Target, a bacterial pyridoxamine 5'-phosphate oxidase N-terminal domain-containing protein: MATWGEFARVAPVLAAEGRRLFYQYGVGLGFLATVRADGGPRLHPMCPVIDEGGLYAFIVPSPKRDDLRRDGRYAMHAFTPEQVDDEFYVTGRARVVTDSVRRAALKAAYHAPVPDDHELFEFEIQQCMLAKYERRGQWPPAYTKWADGASS

Starting design, a 72-residue minibinder: GKKTASEFIQYLEDFGKANKQDNVTVKEAVKAARDMRRYHKIFKAAGDKEYDDFMKKNGLKSAASLIAKFFR

Structure prediction before any mutation:
Amino acid sequence: MATWGEFARVAPVLAAEGRRLFYQYGVGLGFLATVRADGGPRLHPMCPVIDEGGLYAFIVPSPKRDDLRRDGRYAMHAFTPEQVDDEFYVTGRARVVTDSVRRAALKAAYHAPVPDDHELFEFEIQQCMLAKYERRGQWPPAYTKWADGASS
Amino acid sequence: GKKTASEFIQYLEDFGKANKQDNVTVKEAVKAARDMRRYHKIFKAAGDKEYDDFMKKNGLKSAASLIAKFFR
Repeated sequence: MATWGEFARVAPVLAAEGRRLFYQYGVGLGFLATVRADGGPRLHPMCPVIDEGGLYAFIVPSPKRDDLRRDGRYAMHAFTPEQVDDEFYVTGRARVVTDSVRRAALKAAYHAPVPDDHELFEFEIQQCMLAKYERRGQWPPAYTKWADGASS
Repeated sequence: GKKTASEFIQYLEDFGKANKQDNVTVKEAVKAARDMRRYHKIFKAAGDKEYDDFMKKNGLKSAASLIAKFFR
């Protein structure tokens, strides 16, 4: 698995498109799929944060947070585009970030106050896909896929 | 139709409660994100005092900050 920063270094155009789609509302917005205690899926909206080094989120005390604390497997899809039909998603594993310096830096850069009970997660990347439409409503799109470890 | 500032603020609070319980559907989430951007523009252009007081009290400066607050 790669950090977002490692992913962006090897696939900079794909990472830039993914960031643009996550941030199309002026802030990171996505749908996060997690694994429930019974092994079933959960899907819920959330706000990712992308800096040069990583893909993160501050996550409120919630069922999806309990899921990630138990089992880090996730998928994350950008919100529905407004002007184009382009789509982007990632899969991988999430981990709690315990580094207080990193937490403070991300909190200071965030668009809103971050309460102390919100946990910072980093989302490592195993796979992603971009679907890019030349014109709205004209299926199929052009697909670009990436997976970590293709060189090994 | 259009919401007053008071109605919009109540809607935001109700949305936030549902979000904390992971009880927000895809349709609701997309509509909420769009409404936060739309109503922010409307109330800022109008200079709505109740809306401005709400934003200041919560440390919010933009539509992006509304989304960042209510979708976590």

The target site combines a largely hydrophobic surface (Tyr25, Val27, Leu29, Phe31, Pro45 and Phe79) with a more polar patch around Arg42, His44 and Lys64. Glu82 and a loop running from Tyr110 to His118 also meet the binder. All structures and binding outcomes here are computational predictions, not assay results. Each step alters the reference, the best binder so far, and is compared with it.

The first step is Arg37Leu, in binder helix 2, where the arginine rests against target Tyr25 and forms a salt bridge with Glu82. Our model estimates that this diminishes binding. Leucine keeps the Tyr25 contact but cannot pair with a charge, which probably explains the loss.

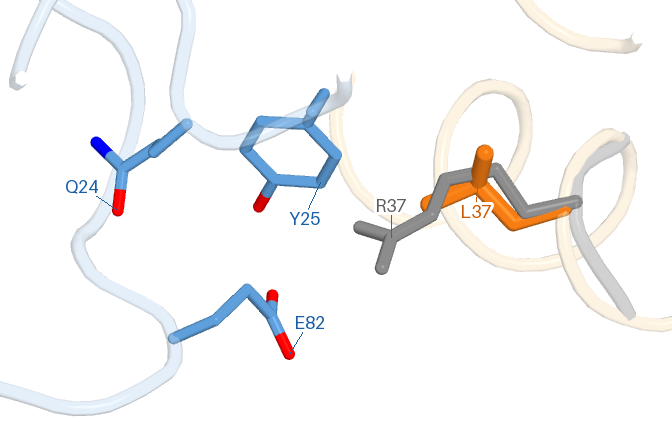
Arg37Leu near target Tyr25 and Glu82, with the old side chain gray, the new one orange and target residues blue. Throughout, dashed lines are the polar contacts of just the one model drawn; a bond that most other predictions lack is treated as absent in the text.

Asn19Tyr replaces a helix 1 residue that lies against target His44. Given this replacement, the model expects improved binding, and the variant becomes the reference. Tyrosine reaches target Pro45 and Val60 as well as His44, and hydrogen bonds to the Pro45 backbone, so both its ring and its polar character appear useful. Binder residues 71 and 72 also gain backbone hydrogen bonds.

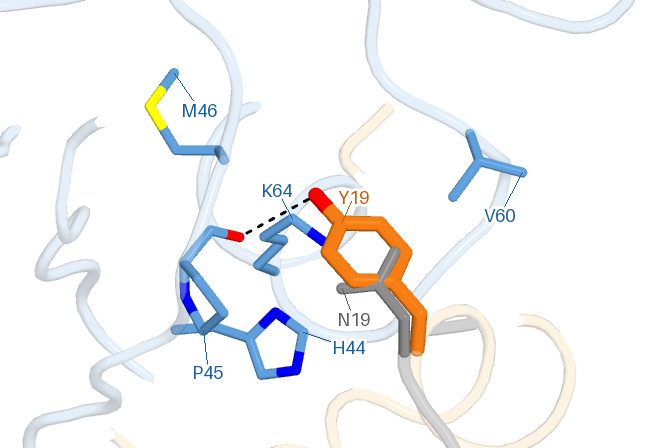
Asn19Tyr beside target His44, Pro45 and Val60.

Next, Asp22Thr comes with Arg37Phe. The binder's loop residue Asp22 touches target His44, Pro63 and Lys64, holding Lys64 by a salt bridge and a backbone hydrogen bond, while Arg37 meets Tyr25 and Glu82. On this prediction, the pair would make binding much weaker. Threonine retains only His44, and phenylalanine only Tyr25. Losing both salt bridges is a plausible cause, though the blame cannot be divided.

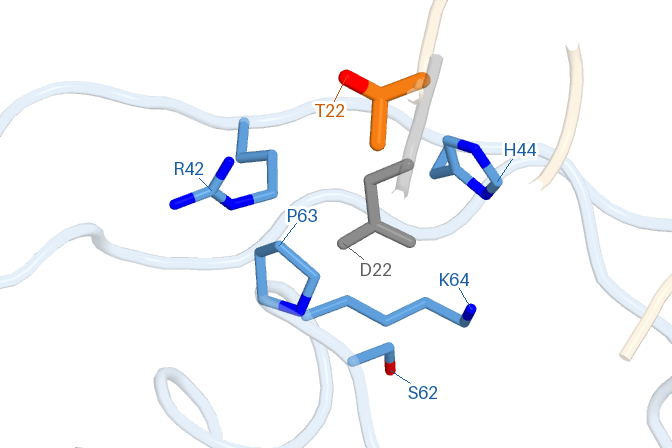
Asp22Thr with target His44, Pro63 and Lys64.

Asp22Asn is paired with Phe71Leu. Asp22 is the partner of target Lys64, and Phe71, in helix 4, sits against target Leu29, Pro45 and Phe79. This variant is predicted to bind far less strongly than the reference. Asparagine resembles aspartate in shape but is uncharged, and it loses Lys64. The smaller leucine no longer reaches Phe79. Either loss could matter.

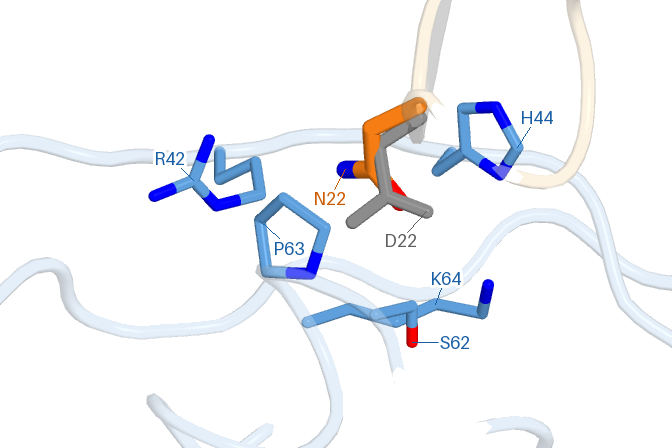
Asp22Asn with target His44, Pro63 and Lys64.

Another step combines Arg37Phe with Phe71Ile, altering the partner of target Tyr25 and Glu82 along with the ring that touches Leu29, Pro45 and Phe79. The computed binding call is a large loss. Isoleucine keeps those hydrophobic neighbors and adds target Met46, but its backbone hydrogen bond to Cys47 goes. That bond and the missing Glu82 salt bridge may both contribute.

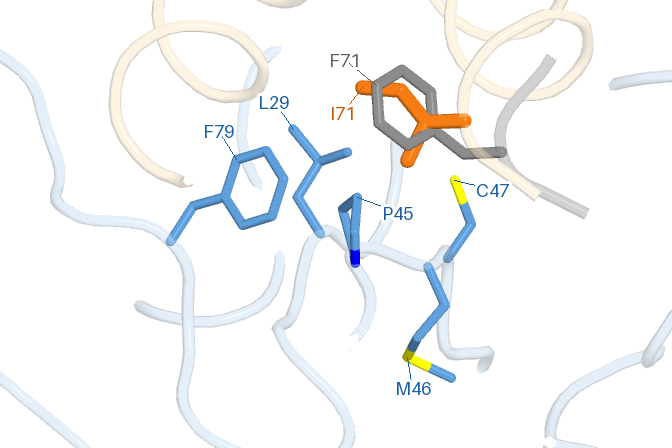
Phe71Ile among target Leu29, Pro45, Met46, Cys47 and Phe79.

Lys69Val changes a helix 4 residue that only grazes target Ala112. With valine in place, modelled binding is much weaker than for the reference. Valine is just as peripheral, so its own contacts do not explain the result. Binder Lys20 and Arg72 both lose their interactions with target Val60, suggesting an indirect effect, perhaps because valine favors a helix less than lysine does.

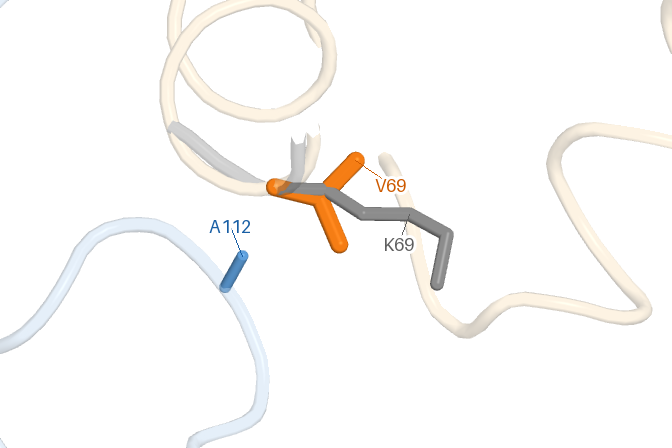
Lys69Val near target Ala112.

Arg37Ile and Phe71Tyr follow together, again at the residues facing target Tyr25 and Glu82, and Leu29, Pro45 and Phe79. Our model estimates that they diminish binding greatly. Tyrosine preserves the phenylalanine's contacts and adds Met46, while isoleucine gives up Glu82. A hydroxyl may be unwelcome on this hydrophobic surface, but its effect cannot be separated from that of Ile37.

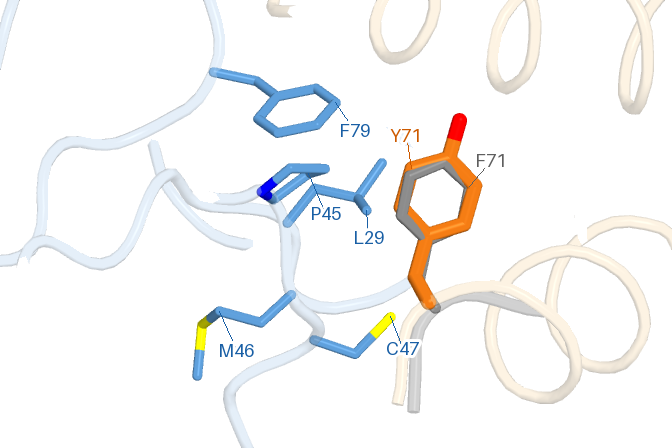
Phe71Tyr among target Leu29, Pro45, Met46, Cys47 and Phe79.

Tyr19Leu replaces the ring that spans target His44, Pro45 and Val60. Given leucine here, the model expects diminished binding. It still touches His44 and Pro45 and makes a backbone hydrogen bond with His44, but loses Val60 and the bond to Pro45. Since asparagine also fares worse than tyrosine, this position seems to reward reach combined with a polar tip.

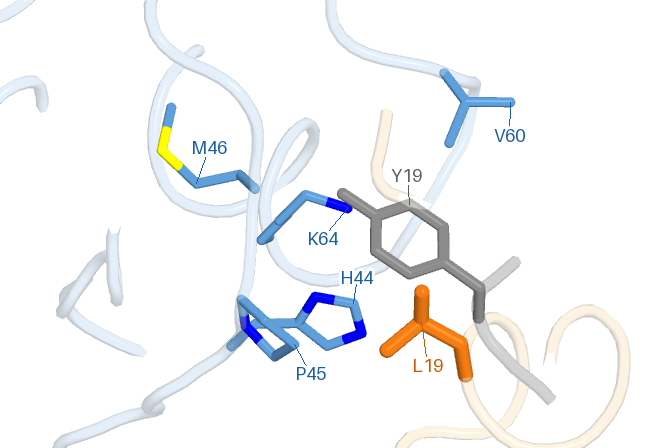
Tyr19Leu beside target His44, Pro45 and Val60.

Arg37Leu returns, now with Arg72Gln. Arg37 meets target Tyr25 and Glu82. The binder's C-terminal Arg72 lies against target Tyr110, Pro115 and His118, with hydrogen bonds to Val60, Pro113 and His118. On this prediction, the pair would make binding stronger, and both replacements carry forward. Leucine keeps only Tyr25, and glutamine gives up Pro115 and the His118 hydrogen bond while keeping the rest. Arg37Leu alone was unfavorable earlier, which points toward glutamine, although that test preceded Tyr19.

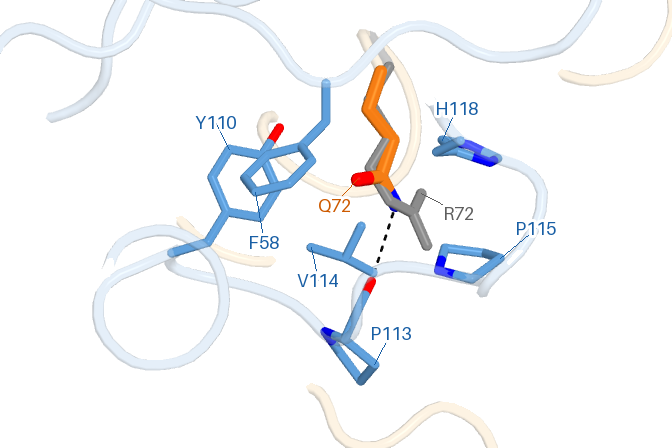
Arg72Gln with target Tyr110, Pro113, Pro115 and His118.

Ala33Pro alters a helix 2 residue that touches target Tyr25. The variant is predicted to bind more strongly than the reference and takes its place. Proline contacts target Leu29 as well as Tyr25, and binder Ile67 now reaches Tyr25 too. Proline usually strains a helix, but here its compact nonpolar ring may fill the space well enough to compensate.

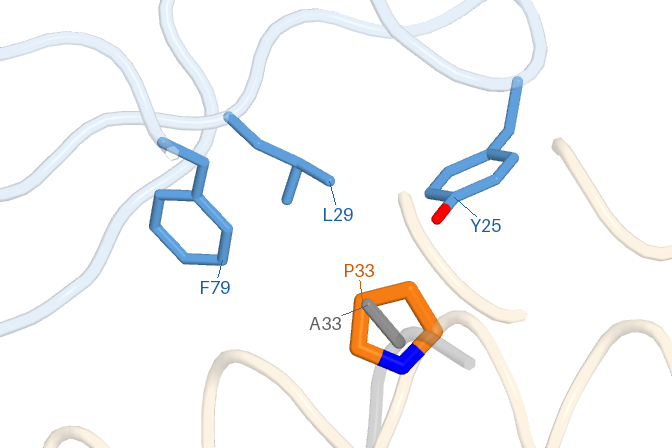
Ala33Pro next to target Tyr25, Leu29 and Phe79.

Gln72Arg restores the original terminal residue, replacing a glutamine that touches target Tyr110 and His118 and hydrogen bonds to the Pro113 backbone. The computed binding call is a loss. Arginine keeps these contacts and even adds hydrogen bonds to Val60 and His118, so the contacts do not account for it. This single replacement does isolate a preference for glutamine, possibly because it is shorter and neutral.

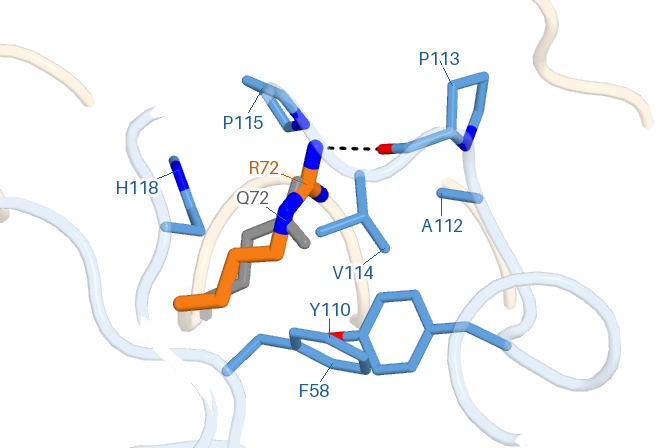
Gln72Arg with target Tyr110, Pro113 and His118.

Arg34His changes a helix 2 residue that forms a salt bridge with target Glu82. With histidine in place, modelled binding is about the same as for the reference, which is retained. Histidine stays against Glu82 and hydrogen bonds to it, apparently an adequate substitute for the charge pair.

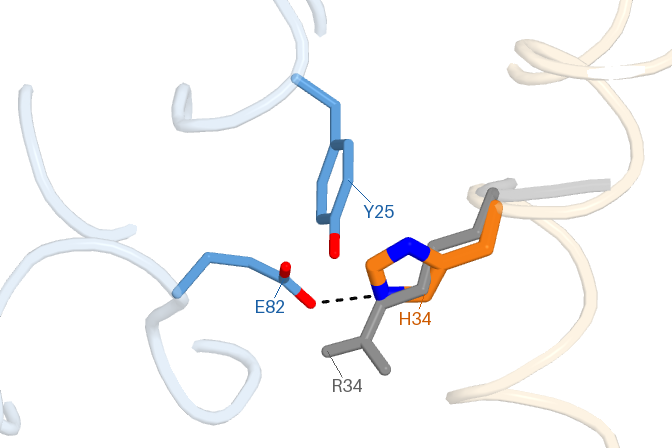
Arg34His near target Tyr25 and Glu82.

Val30Met lengthens a helix 2 side chain that only brushes target Phe31 and Phe79. Our model estimates that binding is essentially unchanged, and valine stays. Methionine makes fuller contact with both rings, but the cost of ordering its flexible chain may offset that.

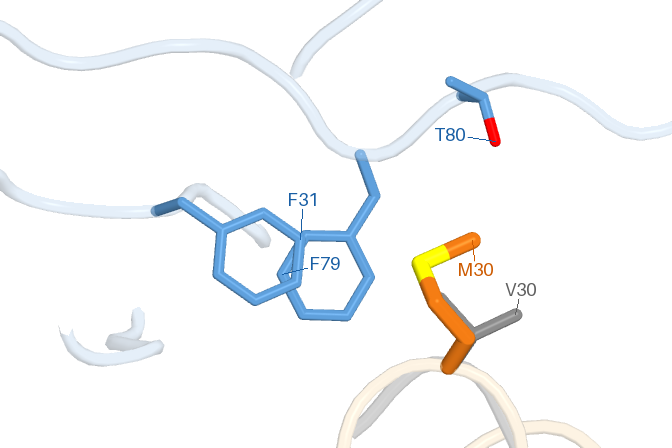
Val30Met beside target Phe31 and Phe79.

Pro33Glu replaces the ring lying against target Tyr25 and Leu29. Given glutamate here, the model expects sharply diminished binding. It touches the same residues, but probably pays heavily for placing a charge against a hydrophobic surface. Binder Ala29 also loses its contact with target Phe31.

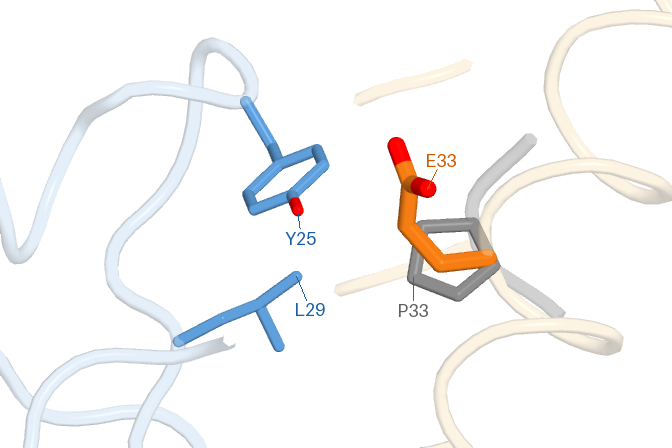
Pro33Glu next to target Tyr25 and Leu29.

Ala29Leu is combined with Ala68Gly. Binder Ala29, in helix 2, nestles against target Phe31, Pro45 and Phe79. Ala68, in helix 4, touches target Tyr110 and His111 and makes a backbone hydrogen bond with Tyr110. On this prediction, the pair would make binding far weaker. The model cannot place the binder with confidence, so new contacts are unknown. Leucine may crowd a tight space, glycine may loosen the helix, or both.

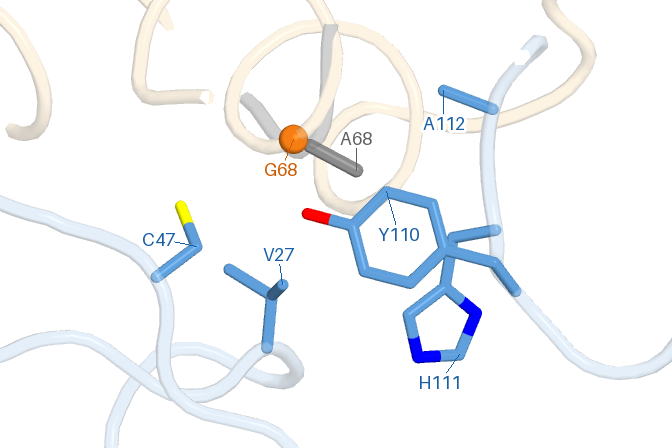
Ala68Gly near target Tyr110, His111 and Ala112.

Ser65Val changes a helix 4 residue in marginal contact with target His111 and Ala112. The variant is predicted to bind less strongly than the reference. Valine engages both more closely, but binder Ile67 loses target Leu29 and Ala68 loses its hydrogen bond to Tyr110. The branched side chain may nudge the helix out of position.

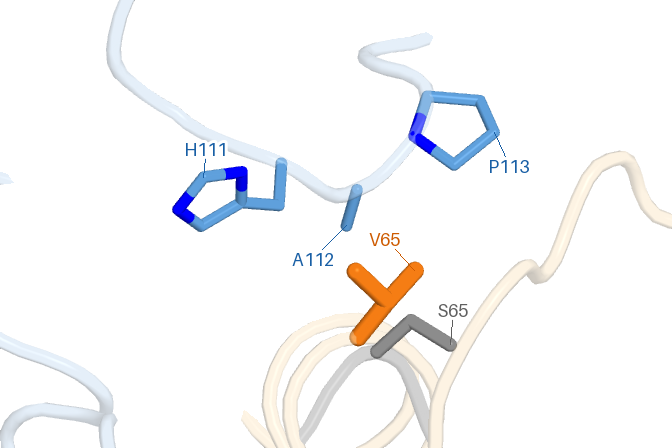
Ser65Val beside target His111 and Ala112.

The best design overall carries Asn19Tyr, Ala33Pro, Arg37Leu and Arg72Gln. It has a confidently modelled interface and is predicted to bind far better than the start.

Its sequence is: GKKTASEFIQYLEDFGKAYKQDNVTVKEAVKAPRDMLRYHKIFKAAGDKEYDDFMKKNGLKSAASLIAKFFQ

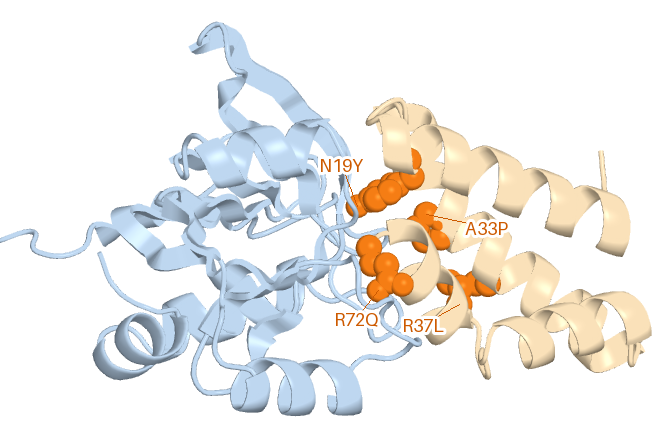
The final complex, with the target pale blue, the binder pale orange and side chains that differ from the start as orange spheres.

For this target, the predictions favor tyrosine at binder position 19, reaching across target His44 and Val60 to hydrogen bond with the Pro45 backbone. They favor proline at 33, compact and nonpolar against Tyr25 and Leu29, and glutamine over arginine at 72, beside Tyr110, Pro113 and His118. Binder Asp22, paired with target Lys64, and Phe71, on the hydrophobic surface, look worth keeping, as do the small Ala29 and Ala68, although all were changed only in combinations. Binder Val24 and Ile67 also carry contacts but remain untested.

Position 34 accepts arginine or histidine opposite target Glu82, and position 30 accepts valine or methionine. Leucine at 37 is supported only alongside Tyr19 and Gln72. The predictions argue against glutamate at 33, valine at 65 or 69, and assuming that extra contacts alone make a better binder.